Client: The target is an outer membrane protein beta-barrel domain-containing protein from Sphingobacterium: MKKIIFIVLVSLISLEGYGQENMQKKSEIRVGYGLIPVQEIGTMLGEGIFMGLLGREVEHSSGTGTFTAGYSRNLNKRLSIGIDGFYGKNTVSYKDDLGDSKWNVFGGLLNMQYSYLNKIKLKLYGKGGLGYAKFNNRQKEDRASFGALSYQFTPIAIRYGNKIGVYGEFGFGYLGIANVGISLKL

The starting minibinder is: LLLLFLEDFDRFLRIVAEVAARYRRGLSPDEVEEAIEELRERSPGMILAPIVVGVMESRLEILRRRRRR

The predicted pose of the binder on its target:
């Protein structure tokens, strides 16, 4: 197991090196955190409706938000294409001895970004994406899962920095209504 | 554009409210399944519907599994 994981990691690193050293910054990696992602809204609502139909009440709902990582590449001065991954958890608590309903949601989306303004240290842009998410539910020893389309619509976003920067993305979808993080241009 | 997302969300919540009102008493698993299908049929293309319906179906699956034990 460990040796196989190591070989896979080394191979991935080697593929990046084989792709030639990039003398110009055409790519960007990101890590971030999203607030109020749609999957939390939907799981809370779905749990509430389901238990309401059974005559029970939801006592409490909590979630982590969504952790995100992404990679994008400039196609030209205004347009970029990339991928985002997301991961988050939430828990819905019920009255009585039923225990907690735990959700793990992860997935990805393909994105496209359009720059309204693209200066050396400041980028204003919009972003949209579509993909797939998997919702995993665990309640005590029972498990269930389903898949759904993932999406993000981000009419306004800002990045500040040069090689290393900070960004904020504001919209609606699986990356959250607000997503903030750090990016590195390659 | 934002108004379109808000209208979609509001319309979905109205459908949820109507279904919940029709089925307000404690339901059997078969009745819950019927409510889920009604919700699915009345909410085509709505942005939260696949998540909500999927969550409800997952919970129904667990409920039925437990009753068979």
């Amino acid at each position: 197991m460990k040796k196989i994981i190591f070989i896979v990691l080394v191979s991935l690193i080697s593929l990046e090196g084989y792709g030639q050293e990039n003398m110009q910054k055409k790519s960007e990696i990101r890590v971030g955190y999203g607030l109020i992602p749609v999957q939390e809204i939907g799981t809370m609502l779905g749990e509430g409706i389901f238990m309401g139909l059974l005559g029970r009440e939801v006592e409490h709902s909590s979630g982590t938000g969504t952790f995100t990582a992404g990679y994008s590449r400039n196609l030209n001065k205004r347009l970029s294409i990339g991928i985002d991954g997301f991961y988050g958890k939430n828990t819905v608590s019920y009255k009585d001895d039923l225990g907690d309903s735990k959700w793990n949601v992860f997935g990805g989306l393909l994105n496209m970004q359009y720059s309204y303004l693209n200066k050396i240290k400041l980028k204003l842009y919009g972003k949209g994406g579509l993909g797939y998410a998997k919702f995993n539910n665990r309640q005590k020893e029972d498990r269930a899962s389903f898949g759904a389309l993932s999406y993000q619509f981000t009419p306004i976003a800002i990045r500040y920095g040069n090689k290393i920067g900070v960004y904020g993305e504001f919209g609606f979808g699986y990356l959250g209504i607000a997503n903030v993080g750090i990016s590195l241009k390659l | 554009l934002l108004l379109l997302f808000l209208e979609d969300f509001d319309r979905f919540l109205r459908i949820v409210a109507e279904v919940a009102a029709r089925y307000r008493r404690g339901l059997s698993p078969d009745e819950v399944e019927e409510a889920i299908e009604e919700l699915r049929e009345r909410s085509p293309g709505m942005i939260l519907a696949p998540i909500v319906v999927g969550v409800m179906e997952s919970r129904l699956e667990i409920l039925r599994r437990r009753r068979r034990r």

Consultant: Every structure and binding outcome here comes from computation, not from experiment.

Client: Should I expect L27A+M56Y+L60E to leave binding intact, or change it?

Consultant: Change it for the worse, by prediction. The binder's A27 keeps a backbone hydrogen bond to target L53 but no longer packs against it. Y56 trades target G46 and I49 for M51, and E60 lets go of target F50. Thinner cover of this hydrophobic helix probably outweighs a new salt bridge from binder R25 to target E57. The starting design remains the parent, the best so far.

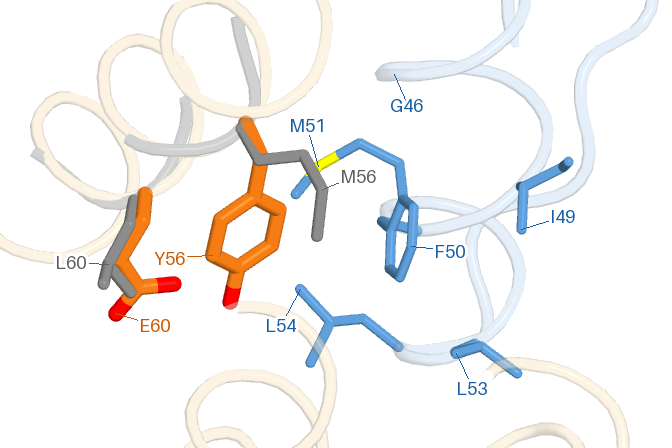
M56Y and L60E near target G46, I49, F50 and M51, with old side chains gray, new ones orange and target residues blue. These views use one predicted model apiece and draw its polar contacts as dashes; the description keeps to bonds found in a majority of the models.

Client: Characterise the binding outcome of F12Y+M56F+I62V+R65V.

Consultant: Greatly impaired predicted binding. No reliable pose emerges, so the new contacts are unknown. In the parent, these positions meet target L45, the G46/I49/F50 patch and the stretch from D142 to A144. The blame could lie with any of them.

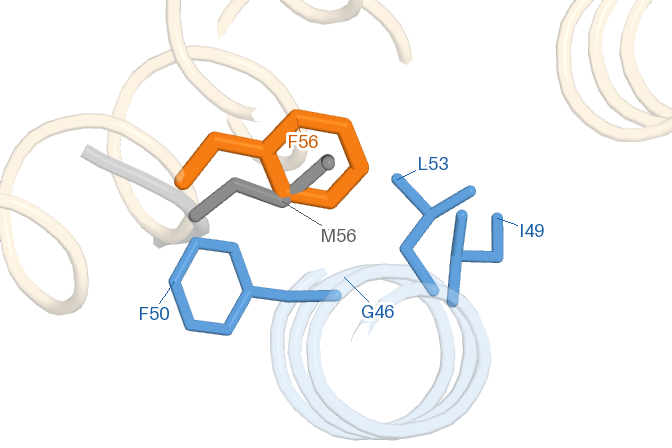
M56F beside target G46, I49, F50 and L53.

Client: I'm tempted to drop F12Y+V55D from the panel. Would that mean missing a better binder?

Consultant: No, drop it; predicted binding declines. Binder Y12 loses the contact with target L45. D55, in the binder's third helix, hydrogen-bonds to target W103 and the E47 backbone, but gives up F146 and sets its negative charge close to E47's. That repulsion plausibly offsets the new bonds.

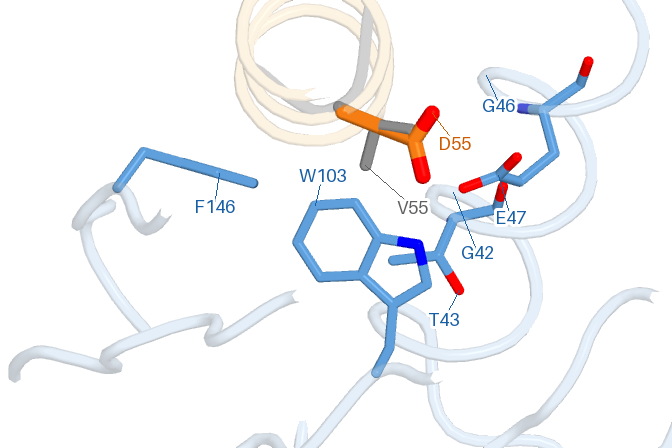
V55D among target T43, G46, E47, W103 and F146.

Client: Is V32L+R69K harmful or helpful to the complex?

Consultant: Neither; it is modelled as roughly neutral. In the binder's second helix, the longer L32 reaches target L53 and L54 as well as F50, with no evident payoff. K69 keeps the positive charge and the salt bridge to target D142. The parent stays.

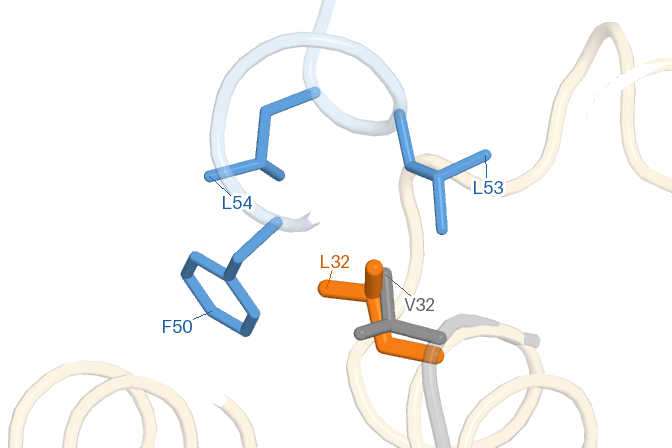
V32L next to target F50, L53 and L54.

Client: Would M56F+I62N be preferred over the parent?

Consultant: No, the parent is predicted to bind far better. Binder F56 touches the same target residues as methionine, while the smaller, polar N62 keeps target D142 but loses R143 and A144. The backbone bond between binder L27 and target L53 also disappears, as does some packing by binder I51 and V52. Either substitution might be unsettling the fit.

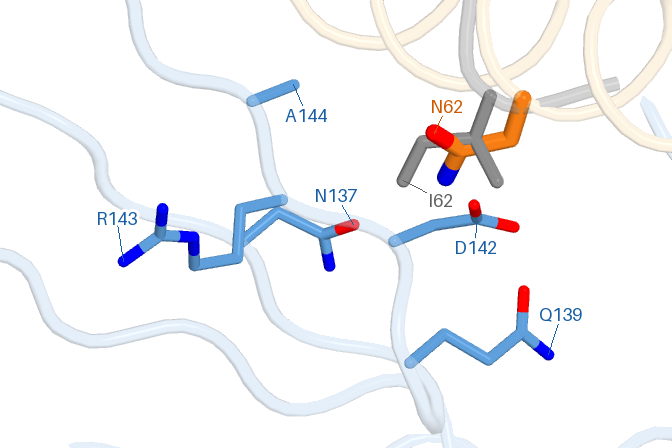
I62N facing target D142, R143 and A144.

Client: Is R25S+R59N a weaker or stronger partner for the target?

Consultant: Stronger, the predictions suggest. Binder loop position 25 only grazes target L53, before and after. In the third helix, N59 gives up arginine's salt bridge to target E47, yet hydrogen-bonds to E47, Y94 and Q139 and still rests on F50. A short amide may satisfy this polar cluster with less flexibility to lose, though neither substitution is tested alone. This variant becomes the parent.

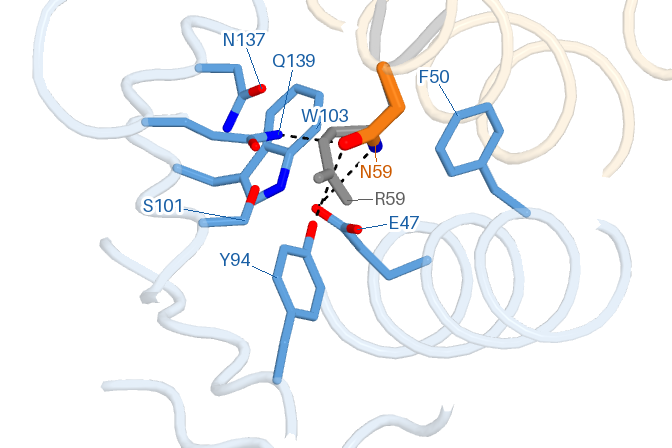
R59N among target E47, F50, Y94 and Q139.

Client: Should I expect Y23H+M56Q to preserve binding, or change it?

Consultant: Change it, much for the worse, according to the model. Binder position 23 hardly meets the target with either side chain. Q56 keeps target G46 and F50 but loses I49. Glutamine is about as long as methionine, but its polar tip probably suits this greasy patch poorly.

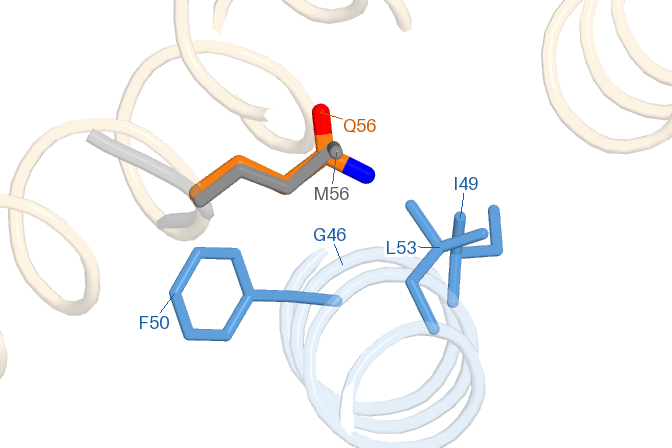
M56Q against target G46, I49 and F50.

Client: How would you characterise G26L+L63A+R65K+R69H?

Consultant: Severely impaired binding is predicted. Binder L26 now touches target G55, but A63 is too short to pack on target F50 and L54. K65 keeps a hydrogen bond to the target's R143 backbone, yet positions 65 and 69 both lose their salt bridges to target D142. These losses could well add up.

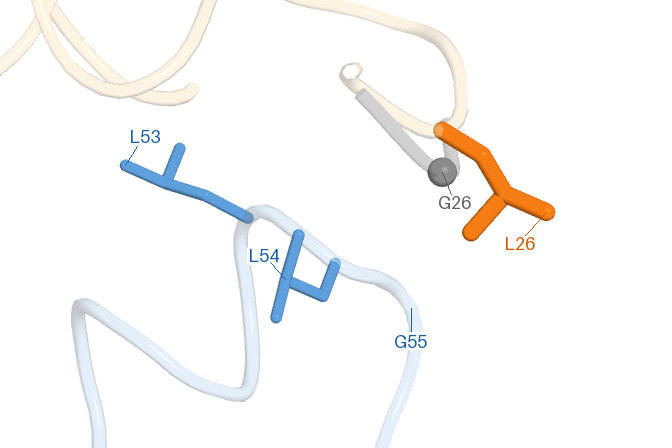
G26L near target L53, L54 and G55.

Client: I'm tempted to drop R24G+V32L+V55N+S58T. Would I miss a better binder?

Consultant: Yes, keep it; it is predicted to bind better, and all four substitutions enter the parent. Binder N55 gives up target T43 and F146 but hydrogen-bonds to the E47 backbone, without aspartate's charge. T58, with its extra methyl, reaches target N137 and A144 as well as W103. L32 keeps valine's partners and G24 makes little contact, while neighbouring S25 gains a bond to the target's G52 backbone. The credit cannot be divided.

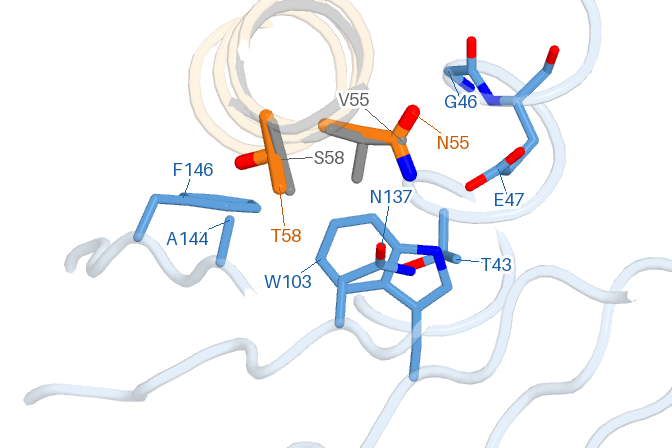
V55N and S58T near target E47, W103, N137 and A144.

Client: Is L13N+Y23E+I47L+T58R harmful or helpful?

Consultant: Harmful, as modelled. Binder N13 nearly loses target L45, which leucine covers in the parent. R58 exchanges target N137 for S145 and F146, L47 adds packing on target Y151, and E23 stays peripheral. Losing the hydrophobic contact at 13 is a plausible cost, but it is not isolated.

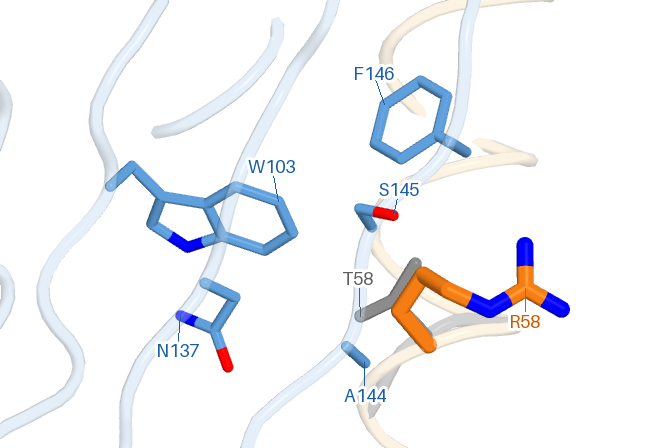
T58R beside target W103, N137, A144, S145 and F146.

Client: Would I47L+N55V+T58A be preferred over the parent?

Consultant: No; neither is predicted to bind better, so the parent stays. Binder V55 recovers target T43 and F146 but forfeits the bond to E47, and the small A58 only brushes W103 and A144. L47 shifts its packing from target F172 to Y151, keeping its backbone bond. Gains and losses seem to cancel.

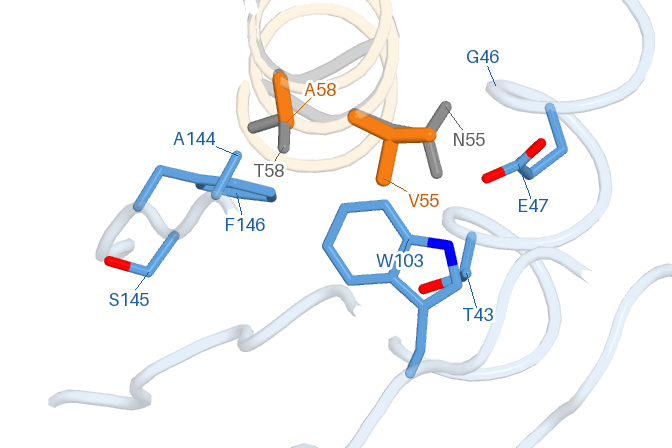
N55V and T58A near target T43, E47, W103, A144 and F146.

Client: Is L1V+L48F+N55P a weaker or stronger partner?

Consultant: Weaker, going by the prediction. Binder V1 picks up target F153, while F48 makes hardly any contact. P55 gains target T43 and F146 but loses E47, and binder I47 comes away from target Y151 and F172. Proline lacks the backbone NH that a helix relies on, so it may distort the third helix.

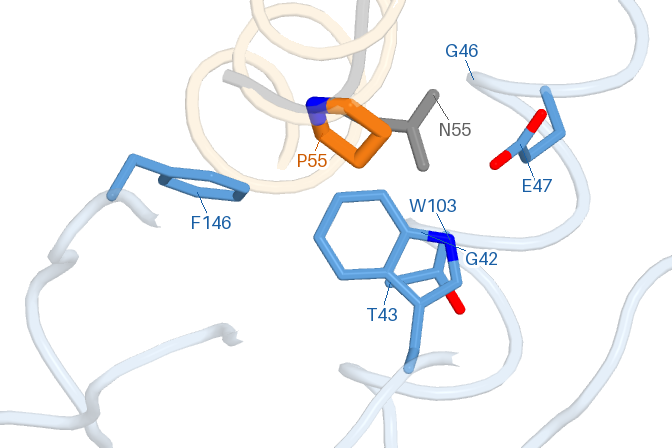
N55P among target T43, G46, E47, W103 and F146.

Client: Should I expect F5P+F9M+A20M to leave binding intact, or change it?

Consultant: Change it for the better, in the model. All three lie in the binder's first helix. M20 reaches target I49 and L53, where alanine hardly touches, and M9 gains target F172. P5 keeps F172 but loses F153; near a helix's start, proline is generally easier to accommodate. Broader hydrophobic cover is a likely explanation, and this variant is the new parent.

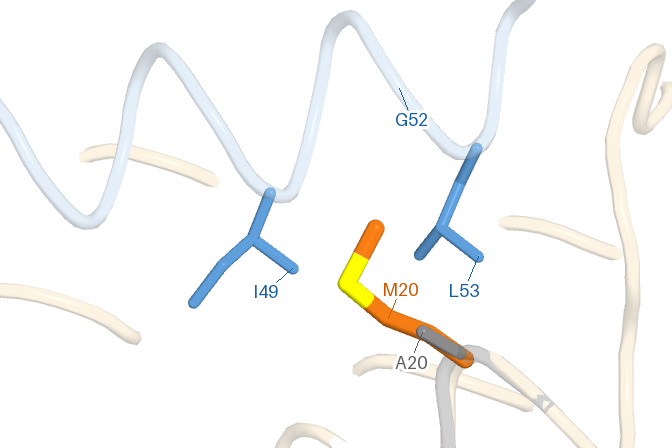
A20M beside target I49, G52 and L53.

Client: Characterise the outcome of L48N+N55S+R65E.

Consultant: Impaired predicted binding. Binder N48 swaps packing on target I41 for a hydrogen bond to Y151. S55 bonds to the target backbone at T43 and E47, but E65 loses the bond to R143 and brings negative charge to the region of D142. Binder M9, F12 and I47 also lose contacts, which the new bonds apparently cannot make up for.

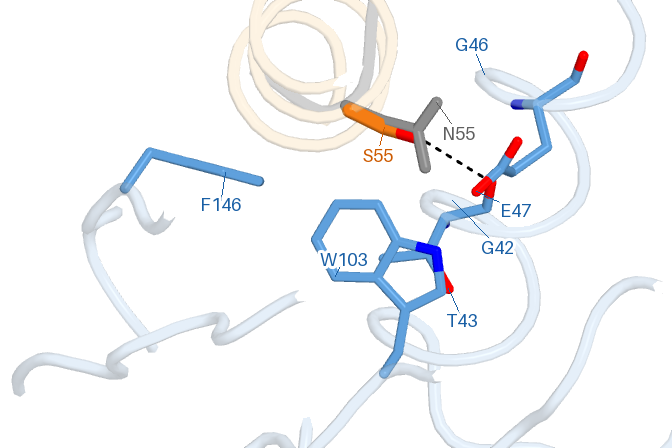
N55S near target T43, G46, E47 and W103.

Client: I'm tempted to drop L27R+M56Q+N59G+R66E. Would that lose me a better binder?

Consultant: No, drop it; predicted binding falls steeply. The model finds no trustworthy pose, so explanations are tentative. The substitutions remove hydrophobic side chains facing target L53 and I49, delete the amide bonded to target E47 and Q139, and reverse a charge paired with target D142.

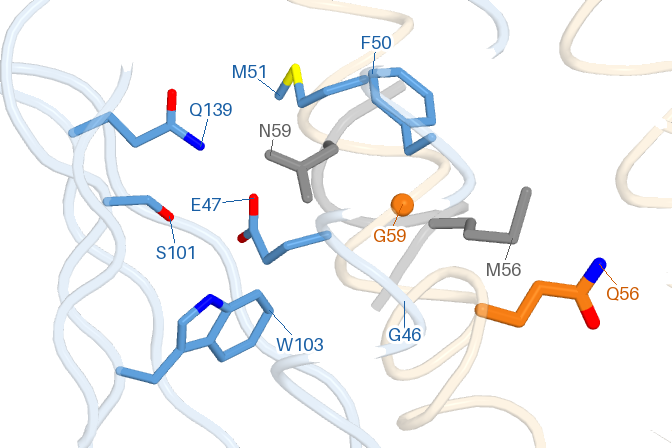
N59G and M56Q, with the variant laid onto the parent's pose, near target G46, E47, F50 and Q139.

Client: Is L27F+V52L+L60V harmful or helpful?

Consultant: Very harmful, by prediction, although all three stay hydrophobic. Binder F27 still packs on target L53 but loses the backbone bond, L52 loses target G46, and V60 keeps target F50. Binder F12 and L13 also leave target L45, and S25 loses its bond to target G52. Perhaps a larger side chain against the target helix's glycine face pushes the partners apart.

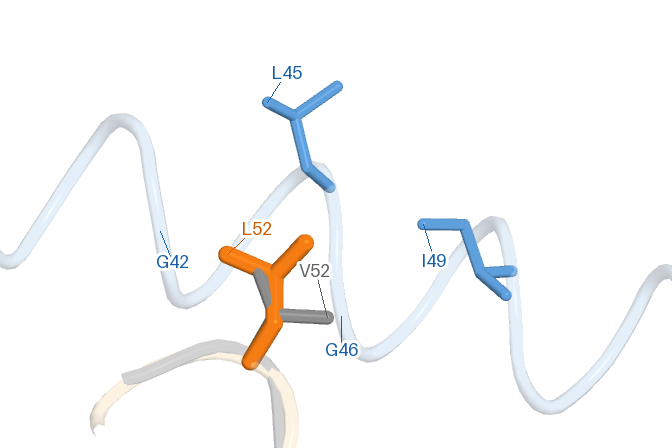
V52L against target G42, L45 and G46.

Client: Which design comes out best overall?

Consultant: The one carrying F5P+F9M+A20M+R24G+R25S+V32L+V55N+S58T+R59N. It has a confidently modelled interface and is predicted to bind far better than the start: LLLLPLEDMDRFLRIVAEVMARYGSGLSPDELEEAIEELRERSPGMILAPIVVGNMETNLEILRRRRRR

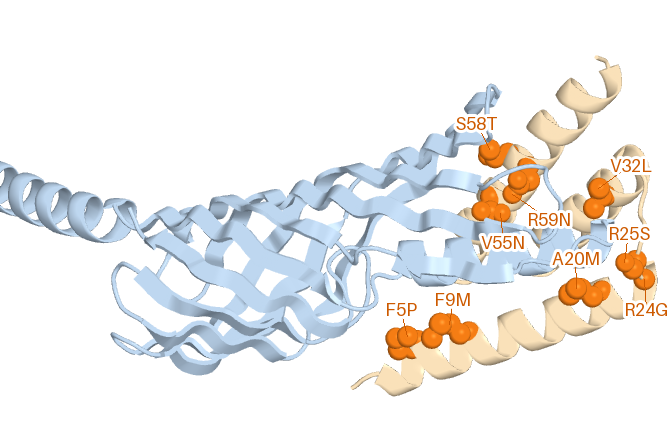
The final complex, with the target pale blue, the binder pale orange and side chains that differ from the start as orange spheres.

Client: So what does this target want from a binder?

Consultant: The predictions favor hydrophobic cover along the target helix, though substitutions always come in groups, so single-position preferences are inferences. Binder F12 and L13 cover target L45, while V16, M20, L27, L32, M56 and L60 cover I49, F50 and L53. Binder I51 and V52 sit against target G42, and P5, M9 and I47 meet target F172. Methionine looks best at 56, since every variant replacing it fares worse.

Beside target E47 and W103, the predictions favor uncharged binder residues: asparagine or valine at 55, threonine at 58 and asparagine at 59. Further along, they favor I62 against target A144 and basic side chains at 65, 66 and 69 around target D142 and R143. Backbone bonds from binder L27 to target L53 and binder I47 to target Y151 appear worth preserving.

They disfavor polar replacements in the hydrophobic patch, extra bulk at binder position 52, proline at 55, and negative charges facing target E47 or D142.